Lecture notes: designing a minibinder against a BAF250 C-terminal domain

The target is a SWI/SNF-like complex subunit BAF250 C-terminal domain-containing protein from Bilateria, and the binder is a 64-residue minibinder.

Target sequence: MSISRGPGPFSSAGVECRPLPSEPGFGNARQTQHPGRHRGFDSRGSPISRLETLYSSLLRFLRDRESAVCREMTVVLLAGLAQGHSLAARAIALQERSVGDLLGFLEDSLAAVRCQQSQAGLVHEQNAPCEPASVDMMHRAARALLALAEVDESHSQFTLHESRLLDISVSPAVDSLVSQVICEVLFLIARP

Starting design: MSEEEEEEELSEEDLEEVEFLENLLEKYIDKLEKFKRIMRRAAGGGNSEDEKIAREEFIDFVNQ

Predicted complex (target, then binder):
Amino acid sequence: MSISRGPGPFSSAGVECRPLPSEPGFGNARQTQHPGRHRGFDSRGSPISRLETLYSSLLRFLRDRESAVCREMTVVLLAGLAQGHSLAARAIALQERSVGDLLGFLEDSLAAVRCQQSQAGLVHEQNAPCEPASVDMMHRAARALLALAEVDESHSQFTLHESRLLDISVSPAVDSLVSQVICEVLFLIARP
Amino acid sequence: MSEEEEEEELSEEDLEEVEFLENLLEKYIDKLEKFKRIMRRAAGGGNSEDEKIAREEFIDFVNQ
Repeated sequence: MSISRGPGPFSSAGVECRPLPSEPGFGNARQTQHPGRHRGFDSRGSPISRLETLYSSLLRFLRDRESAVCREMTVVLLAGLAQGHSLAARAIALQERSVGDLLGFLEDSLAAVRCQQSQAGLVHEQNAPCEPASVDMMHRAARALLALAEVDESHSQFTLHESRLLDISVSPAVDSLVSQVICEVLFLIARP
Repeated sequence: MSEEEEEEELSEEDLEEVEFLENLLEKYIDKLEKFKRIMRRAAGGGNSEDEKIAREEFIDFVNQ
């Protein structure tokens, strides 16, 4: 029985931005996809360095609490890249910080919701809680994570954050739409 | 037939996509920085409508 080349509905629906290359299965890209490359190799002067710098800039905006709107727009950018471009989804997913920083955005937003609900009396520190992102933006962050989770090589990264994913999925502060997507991520990375 | 030709053909798709992503990311980061400055001007007035409009315009840009 040959293995079906037809990927699951998630793979064919979202990952294949273009038809198959004329070569089946990226024969040469597959050879270079394996981690045989050493970090010090930059044949174009700094292709790895530039991508890392650009992703670091995006992730820095995602971690930048100076403006909730800018964090949200960074989520829109990451989600659009991950959902719209399979190479982008793969490159983002292989970054060690991408999963953690997207989860950090969700966690900060949920902590802000909890803080609003609790309304503790510690406000004179001028440490106003970060306003929570809208449900739409949290949903976009979750969808970005789902797109990254469709990249099989990323599952070790998601496994490192499994407890965070679980905590978010069952959080009473999380909207059910967001929780549903996070559960889909957990289901996807747990399948054998 | 030189290594350049093979390297360019097979890694050409990868290199082109990497270069495309780099240029796309630069454009996005540049737009995000400019958007952040626009939003700071709008937030100085406290106008959430301006924030919504700017947010939607950025989403439209990203979806291109």

Every structure and every verdict on binding below was computed, not measured.

The first mutant carried three substitutions in the starting design: Glu22Asp and Leu25Trp in helix 2, and Ile59Tyr in helix 3. It is expected to be a weaker binder, so the starting design was kept. Binder Glu22 had lain against target Arg50, Leu51 and Leu54, and Leu25 against Leu54 and Tyr55, while Ile59 had no steady partner. The mutant could not be placed reliably on the target, so its new contacts are unknown. One possible reason is that the bulky Trp25 did not fit where leucine had, but the three changes cannot be separated.

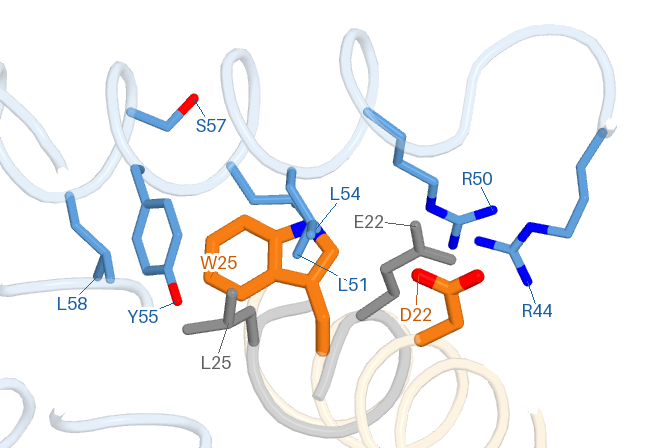
Close-up of Leu25Trp and Glu22Asp, with the old side chains in gray, the new ones in orange and target residues including Arg50, Leu54 and Tyr55 in blue. Dashes in these pictures mark polar contacts in a single prediction; the discussion ignores those that don't recur across predictions.

The second mutant, again built on the starting design, combined Leu10Met in a loop with Asn23Glu and Leu25Tyr in helix 2. The predicted effect is negative, and the starting design stayed in place. Leu10 had touched nothing steadily, Asn23 had only grazed target Arg50, and Leu25 had covered Leu54 and Tyr55. Once more the model gave no trustworthy placement, so the contacts do not explain the result.

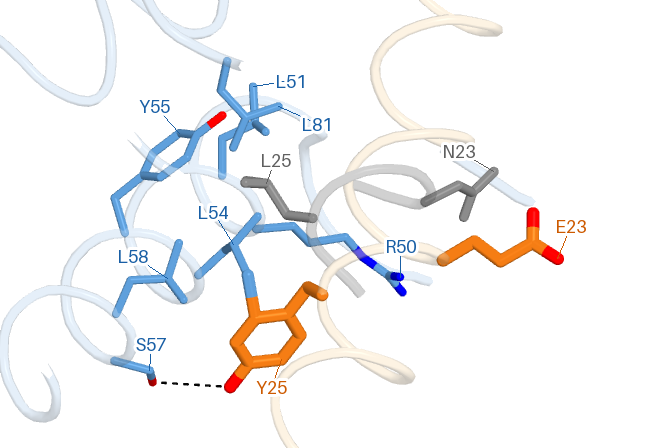
Close-up of Leu25Tyr and Asn23Glu, with target residues including Arg50, Leu54 and Tyr55.

The third mutant carried Val18Phe, Leu25Thr and Ala43Gln, all in helix 2. It is predicted to improve binding by a large margin, and it became the best design so far. Val18 had made only marginal contact with target Leu51 and Leu87, whereas Phe18 lay against Pro47, Ile48, Leu51 and Leu87. Thr25 still rested on Leu54 and Tyr55 and added a hydrogen bond to Tyr55. Gln43, near the end of the helix, merely brushed Glu66. The binder also shifted, and Glu26 lost its salt bridge with Arg50. A likely reason for the gain is the larger apolar surface buried by Phe18, though the three substitutions were never tested apart.

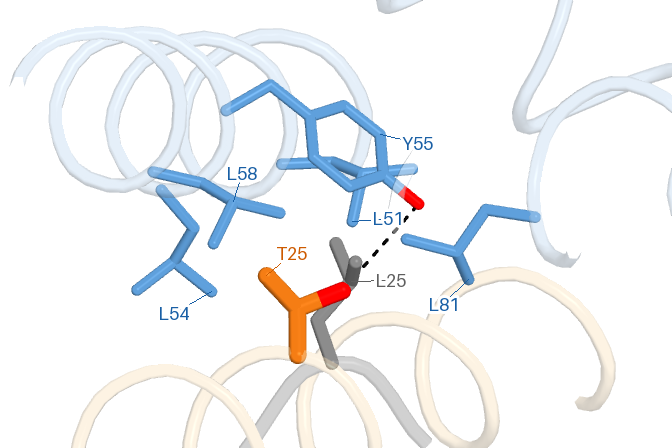
Close-up of Leu25Thr, with target residues including Leu54 and Tyr55.

The fourth mutant added Asp14Glu and Glu26Asp in helix 2 and Phe58Leu in helix 3. It is expected to be a weaker binder and was set aside. Residue 14 grazed target Leu87 before and after. Asp26 kept only a slight touch on Leu54, which Glu26 had covered, and Leu58 held Met73 but let go of Leu77. Elsewhere, Tyr28 gained a hydrogen bond from its side chain to the backbone of Met73, while the bond from Thr25 to Tyr55 disappeared. Shorter or smaller side chains reaching less of the target may explain the loss.

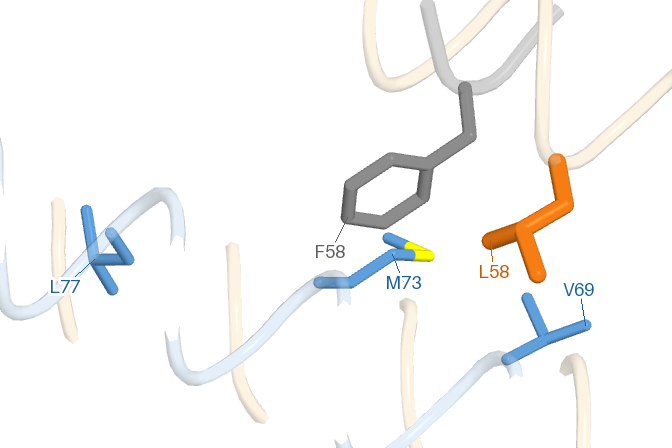
Close-up of Phe58Leu, with target residues Val69, Met73 and Leu77.

The fifth mutant carried Leu21Ile, Tyr28Trp and Phe35Leu, all in helix 2. The predicted effect is negative, so the best design so far was unchanged. Ile21 kept target Leu51, His85 and Ala88 but lost Leu87. Trp28 exchanged Leu81 for Met73 while holding Leu77. Leu35 kept Met73 alone, where Phe35 had also covered Val69 and Cys70. The smaller side chain at 35 probably buried less apolar surface, but the other two changes may share the blame.

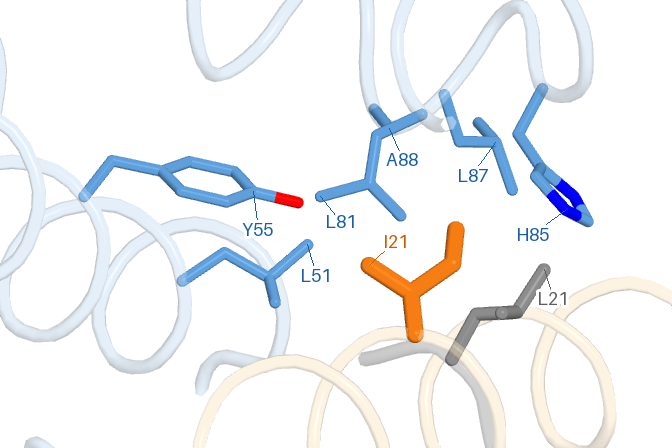
Close-up of Leu21Ile, with target residues including Leu51, His85, Leu87 and Ala88.

The sixth mutant carried Phe20Asp, Leu21Thr and Phe35Arg in helix 2. It is predicted to impair binding severely, and it was not carried forward. In the best design so far, Phe20 lay on target His85, Leu21 on Leu51, His85, Leu87 and Ala88, and Phe35 on Val69, Cys70 and Met73. No dependable placement was obtained for the mutant. A plausible inference is that charged and polar groups were a poor match for these largely apolar surroundings.

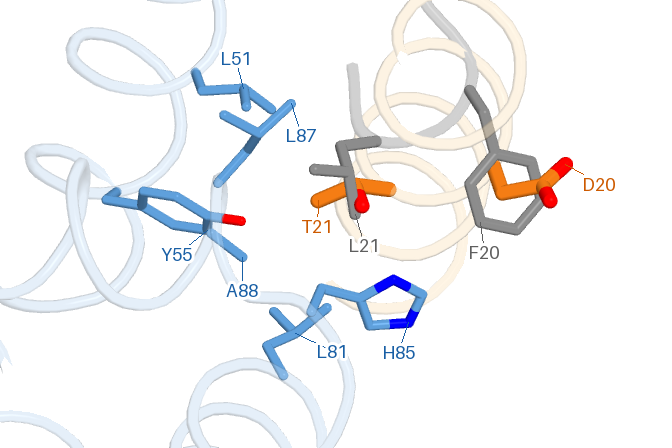
Close-up of Leu21Thr and Phe20Asp, with target residues including Leu51, His85, Leu87 and Ala88.

The seventh mutant had a single substitution, Glu33Ser, in the middle of helix 2. It is expected to be a stronger binder, and it became the best design so far. Glu33 had lain against target Phe61; Ser33 hardly reached it, and the binder's position shifted. Because nothing else was changed, the predicted gain belongs to this substitution. Perhaps a charged side chain was a poor neighbor for the apolar ring of Phe61, and a small neutral one cost less.

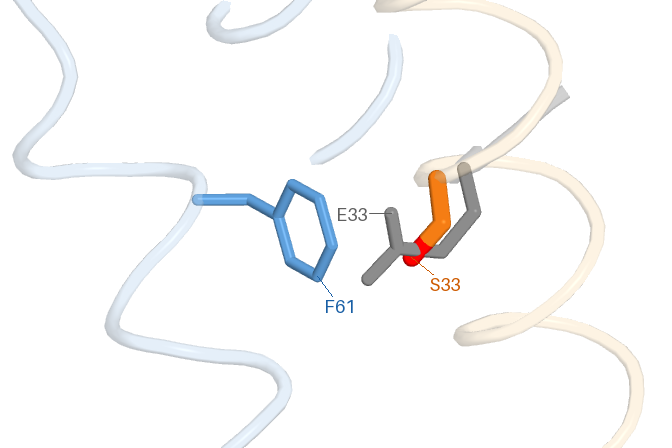
Close-up of Glu33Ser, with target residue Phe61.

The eighth mutant carried Phe18Thr, Leu21Val and Tyr28Leu in helix 2. It is predicted to bind much more weakly, and the design with Ser33 was retained. Thr18 touched only target Pro47, losing Ile48, Leu51 and Leu87. Val21 lost Leu87, while Leu28 kept both Leu77 and Leu81. The hydrogen bond from Glu17 to His85 also vanished. The clearest loss was at 18, where the small, partly polar threonine covered far less than phenylalanine, although the trial does not isolate it.

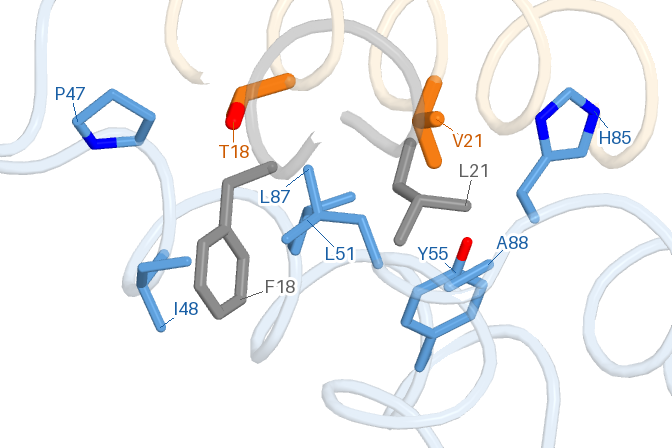
Close-up of Leu21Val and Phe18Thr, with target residues including Pro47, Ile48, Leu51 and Leu87.

The ninth mutant combined Glu17Asp, Phe35Leu and Arg37Lys, again in helix 2. It is expected to be a weaker binder and was dropped. Asp17 still lay against target Leu87 but no longer hydrogen-bonded to His85. Leu35 gave up Val69 and picked up Cys70, keeping Met73. Residue 37 had no steady contact either way. The shorter acid at 17 and the loss of the aromatic ring at 35 are both possible causes.

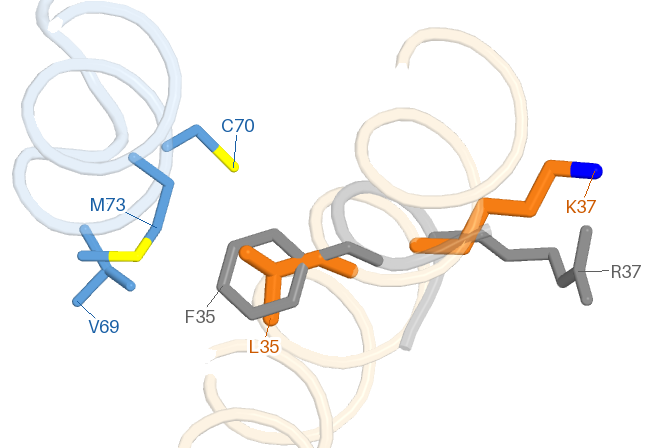
Close-up of Phe35Leu and Arg37Lys, with the old binder laid onto the new pose and target residues Val69, Cys70 and Met73.

The tenth mutant repeated Leu21Ile, Tyr28Trp and Phe35Leu, this time in the design that already had Ser33. The predicted effect is strongly negative, and the best design so far stood. Ile21 again lost target Leu87, Trp28 kept Leu77 but not Leu81, and Leu35 held only Met73, without Val69. Leu32 also moved off Leu77. Reduced apolar cover is a reasonable explanation for the set as a whole.

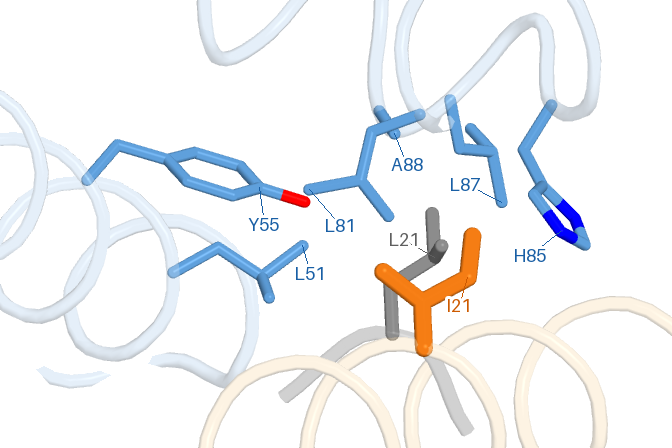
Close-up of Leu21Ile in the design with Ser33, with target residues including Leu51, His85, Leu87 and Ala88.

The eleventh mutant carried Leu21Ala and Phe35Trp in helix 2 and Arg55His in helix 3. It is predicted to impair binding greatly, and it was left behind. Ala21 touched only target Leu51, losing His85, Leu87 and Ala88. Trp35 held Val69 but not Met73, and residue 55 rested on Val69 in both versions. The hydrogen bond from Thr25 to Tyr55 was lost as well. Alanine is probably too small to fill the space at 21, though Trp35 may also have contributed.

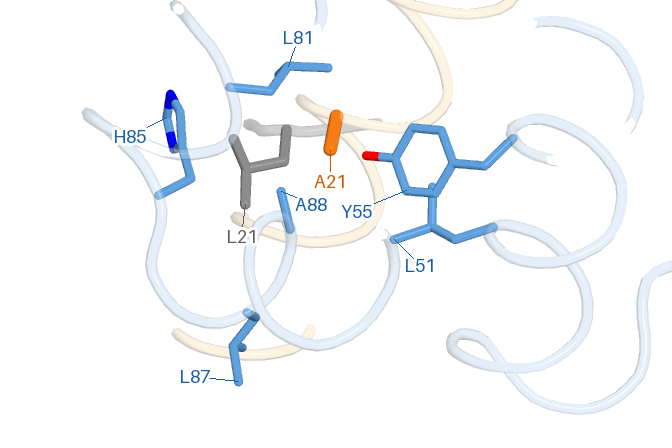
Close-up of Leu21Ala, with target residues including Leu51, His85, Leu87 and Ala88.

The twelfth mutant combined Glu7Asp in a loop, Leu21Ile in helix 2 and Ile59Met in helix 3. It is predicted to improve binding, and it became the best design so far. Residue 7 had no steady partner before or after. Ile21 kept target His85 and Ala88 but gave up Leu51 and Leu87. Met59 lay against Met73 and Val76, where Ile59 had touched nothing steadily. The hydrogen bond from Glu17 to His85 was lost, so that bond was evidently not essential to the prediction. The long, apolar Met59 may account for the gain, but no trial tested it alone.

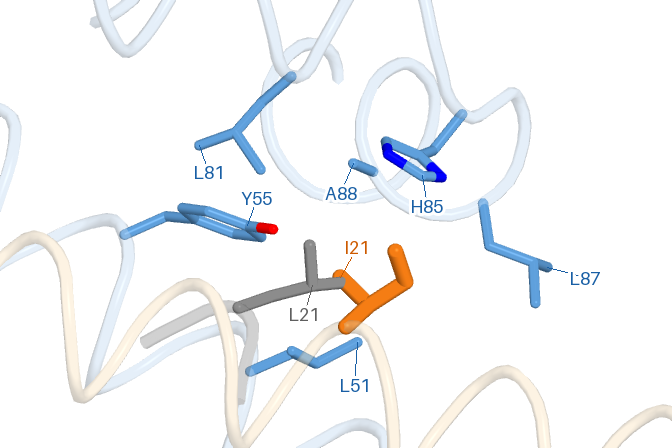
Close-up of Leu21Ile, made alongside Glu7Asp and Ile59Met, with target residues including Leu51, His85, Leu87 and Ala88.

The thirteenth mutant carried Glu9Gly in a loop, Arg40Ala in helix 2 and Ser48Lys in helix 3. Its predicted binding was about the same, so the best design so far was kept. None of the three positions had a steady target contact before or after, which fits the lack of effect.

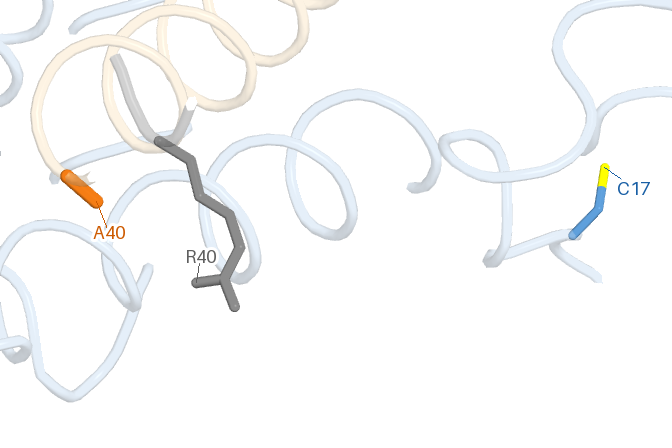
Close-up of Arg40Ala, with target residue Cys17.

The fourteenth mutant had one substitution, Phe35Leu in helix 2. It is expected to be a weaker binder, so Phe35 stayed. Leucine kept target Cys70 and Met73 but lost Val69. Arg55 gained a salt bridge with Glu72, yet the prediction still fell. This trial isolates position 35, and the likely reason is that leucine offers a smaller apolar surface than phenylalanine.

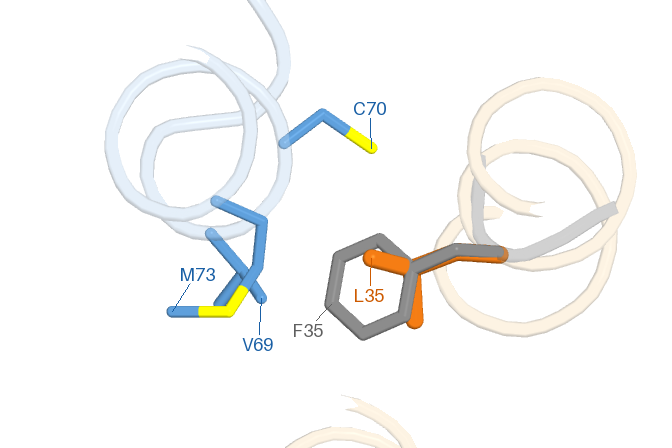
Close-up of Phe35Leu, with the old binder laid onto the new pose and target residues Val69, Cys70 and Met73.

The fifteenth mutant had one substitution, Glu3Gln in helix 1. The predicted effect is close to neutral, and the substitution was not adopted. Neither side chain met the target steadily, so removing this charge had little to act on, although the pose moved somewhat.

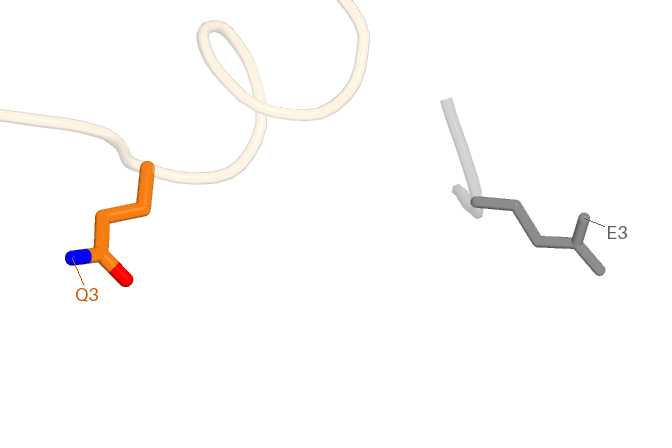
Close-up of Glu3Gln, with the old binder laid onto the new pose and no target residue near enough to be drawn.

The sixteenth mutant carried Ser33Glu and Met39Gly in helix 2 and Asp50Arg in helix 3. It is predicted to be a much weaker binder and was rejected. Glu33 again lay against target Phe61, which Ser33 had scarcely touched. Gly39 only skimmed Glu66 and Ser67, whereas Met39 had covered Val69. Residue 50 met nothing steadily in either version. Glycine has no side chain to replace methionine's apolar cover, which may explain part of the drop; the return of Glu33 may explain another part.

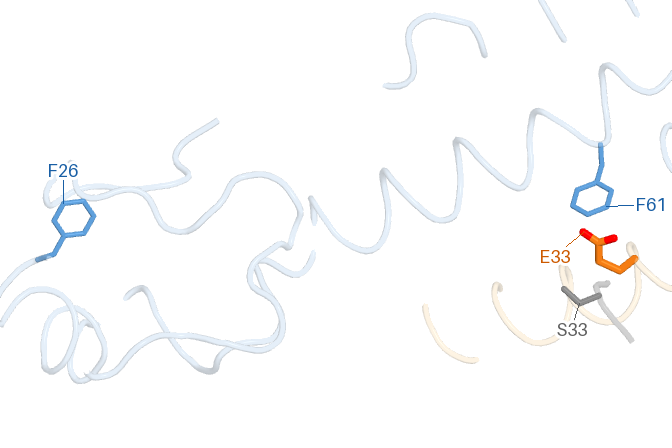
Close-up of Ser33Glu, with target residues Phe26 and Phe61.

The seventeenth mutant carried Ile21Tyr in helix 2 and Arg55Met and Phe58Tyr in helix 3. The predicted effect is strongly negative, and the best design so far was kept. Tyr21 reached target Leu51, His85 and Leu87 but lost Ala88, and Phe20 came away from His85. Met55 lost Val69. Tyr58 traded Leu77 for Val69, kept Met73 and gained a hydrogen bond to Glu72. Several contacts were therefore gained, and the contacts alone do not explain so large a drop. The larger, more polar Tyr21 may have disturbed its neighbors.

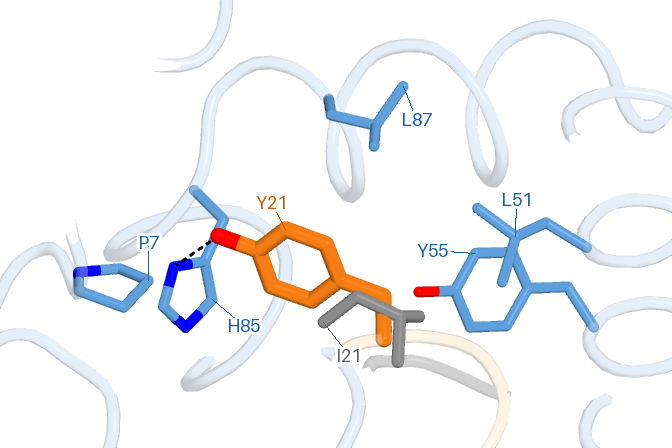
Close-up of Ile21Tyr, with the old binder laid onto the new pose and target residues including Leu51, His85 and Leu87.

The best design overall was therefore the twelfth mutant, predicted to bind far better than the starting design. It combines Glu7Asp, Val18Phe, Leu21Ile, Leu25Thr, Glu33Ser, Ala43Gln and Ile59Met.

Final design: MSEEEEDEELSEEDLEEFEFIENLTEKYIDKLSKFKRIMRRAQGGGNSEDEKIAREEFMDFVNQ

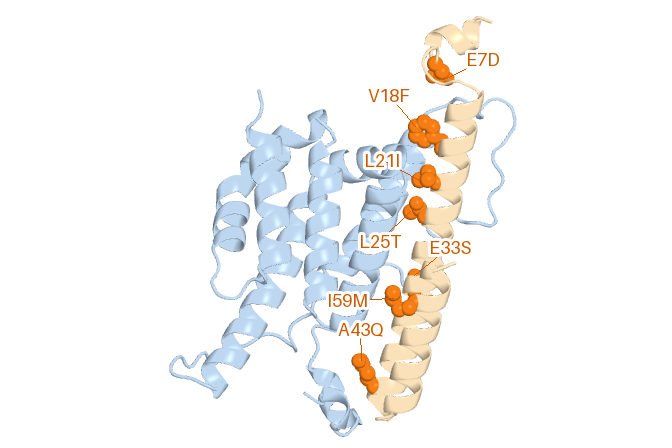
The whole final complex, with the target in pale blue, the binder in pale orange and the side chains that differ from the start as orange spheres.

What does this target want from a binder? The predictions favor a long helix, helix 2, that lays apolar side chains along the target, with support from helix 3. Position 35 gives the firmest lesson: phenylalanine, against Val69, Cys70 and Met73, was favored over leucine when that change was made alone. Arginine and tryptophan there appeared only in weaker combinations.

At 18, a large aromatic is favored beside Pro47, Ile48, Leu51 and Leu87. At 21, a mid-sized apolar residue, leucine or isoleucine, seems suitable near His85 and Ala88; alanine, threonine, valine and tyrosine all came in weaker mutants, but none was tested alone. Phe20, Tyr28, Met39 and Phe58 are best kept, with the same caution. Met59 is a promising addition beside Met73 and Val76.

Polar groups appear to help in selected places. Thr25 can hydrogen-bond to Tyr55 while still covering Leu54. In the final model, Glu6 pairs with Arg39, Glu22 with Arg50 and Lys36 with Asp64, though no trial isolated these pairs. Near Phe61, small, neutral Ser33 was favored over glutamate in a direct test.

The things to avoid are charge or strongly polar groups in the apolar stretch, and side chains cut down to alanine or glycine where they cover the target. Positions 3, 9, 40 and 48 tolerated change with little predicted effect, so they offer freedom for other design goals rather than a route to stronger binding.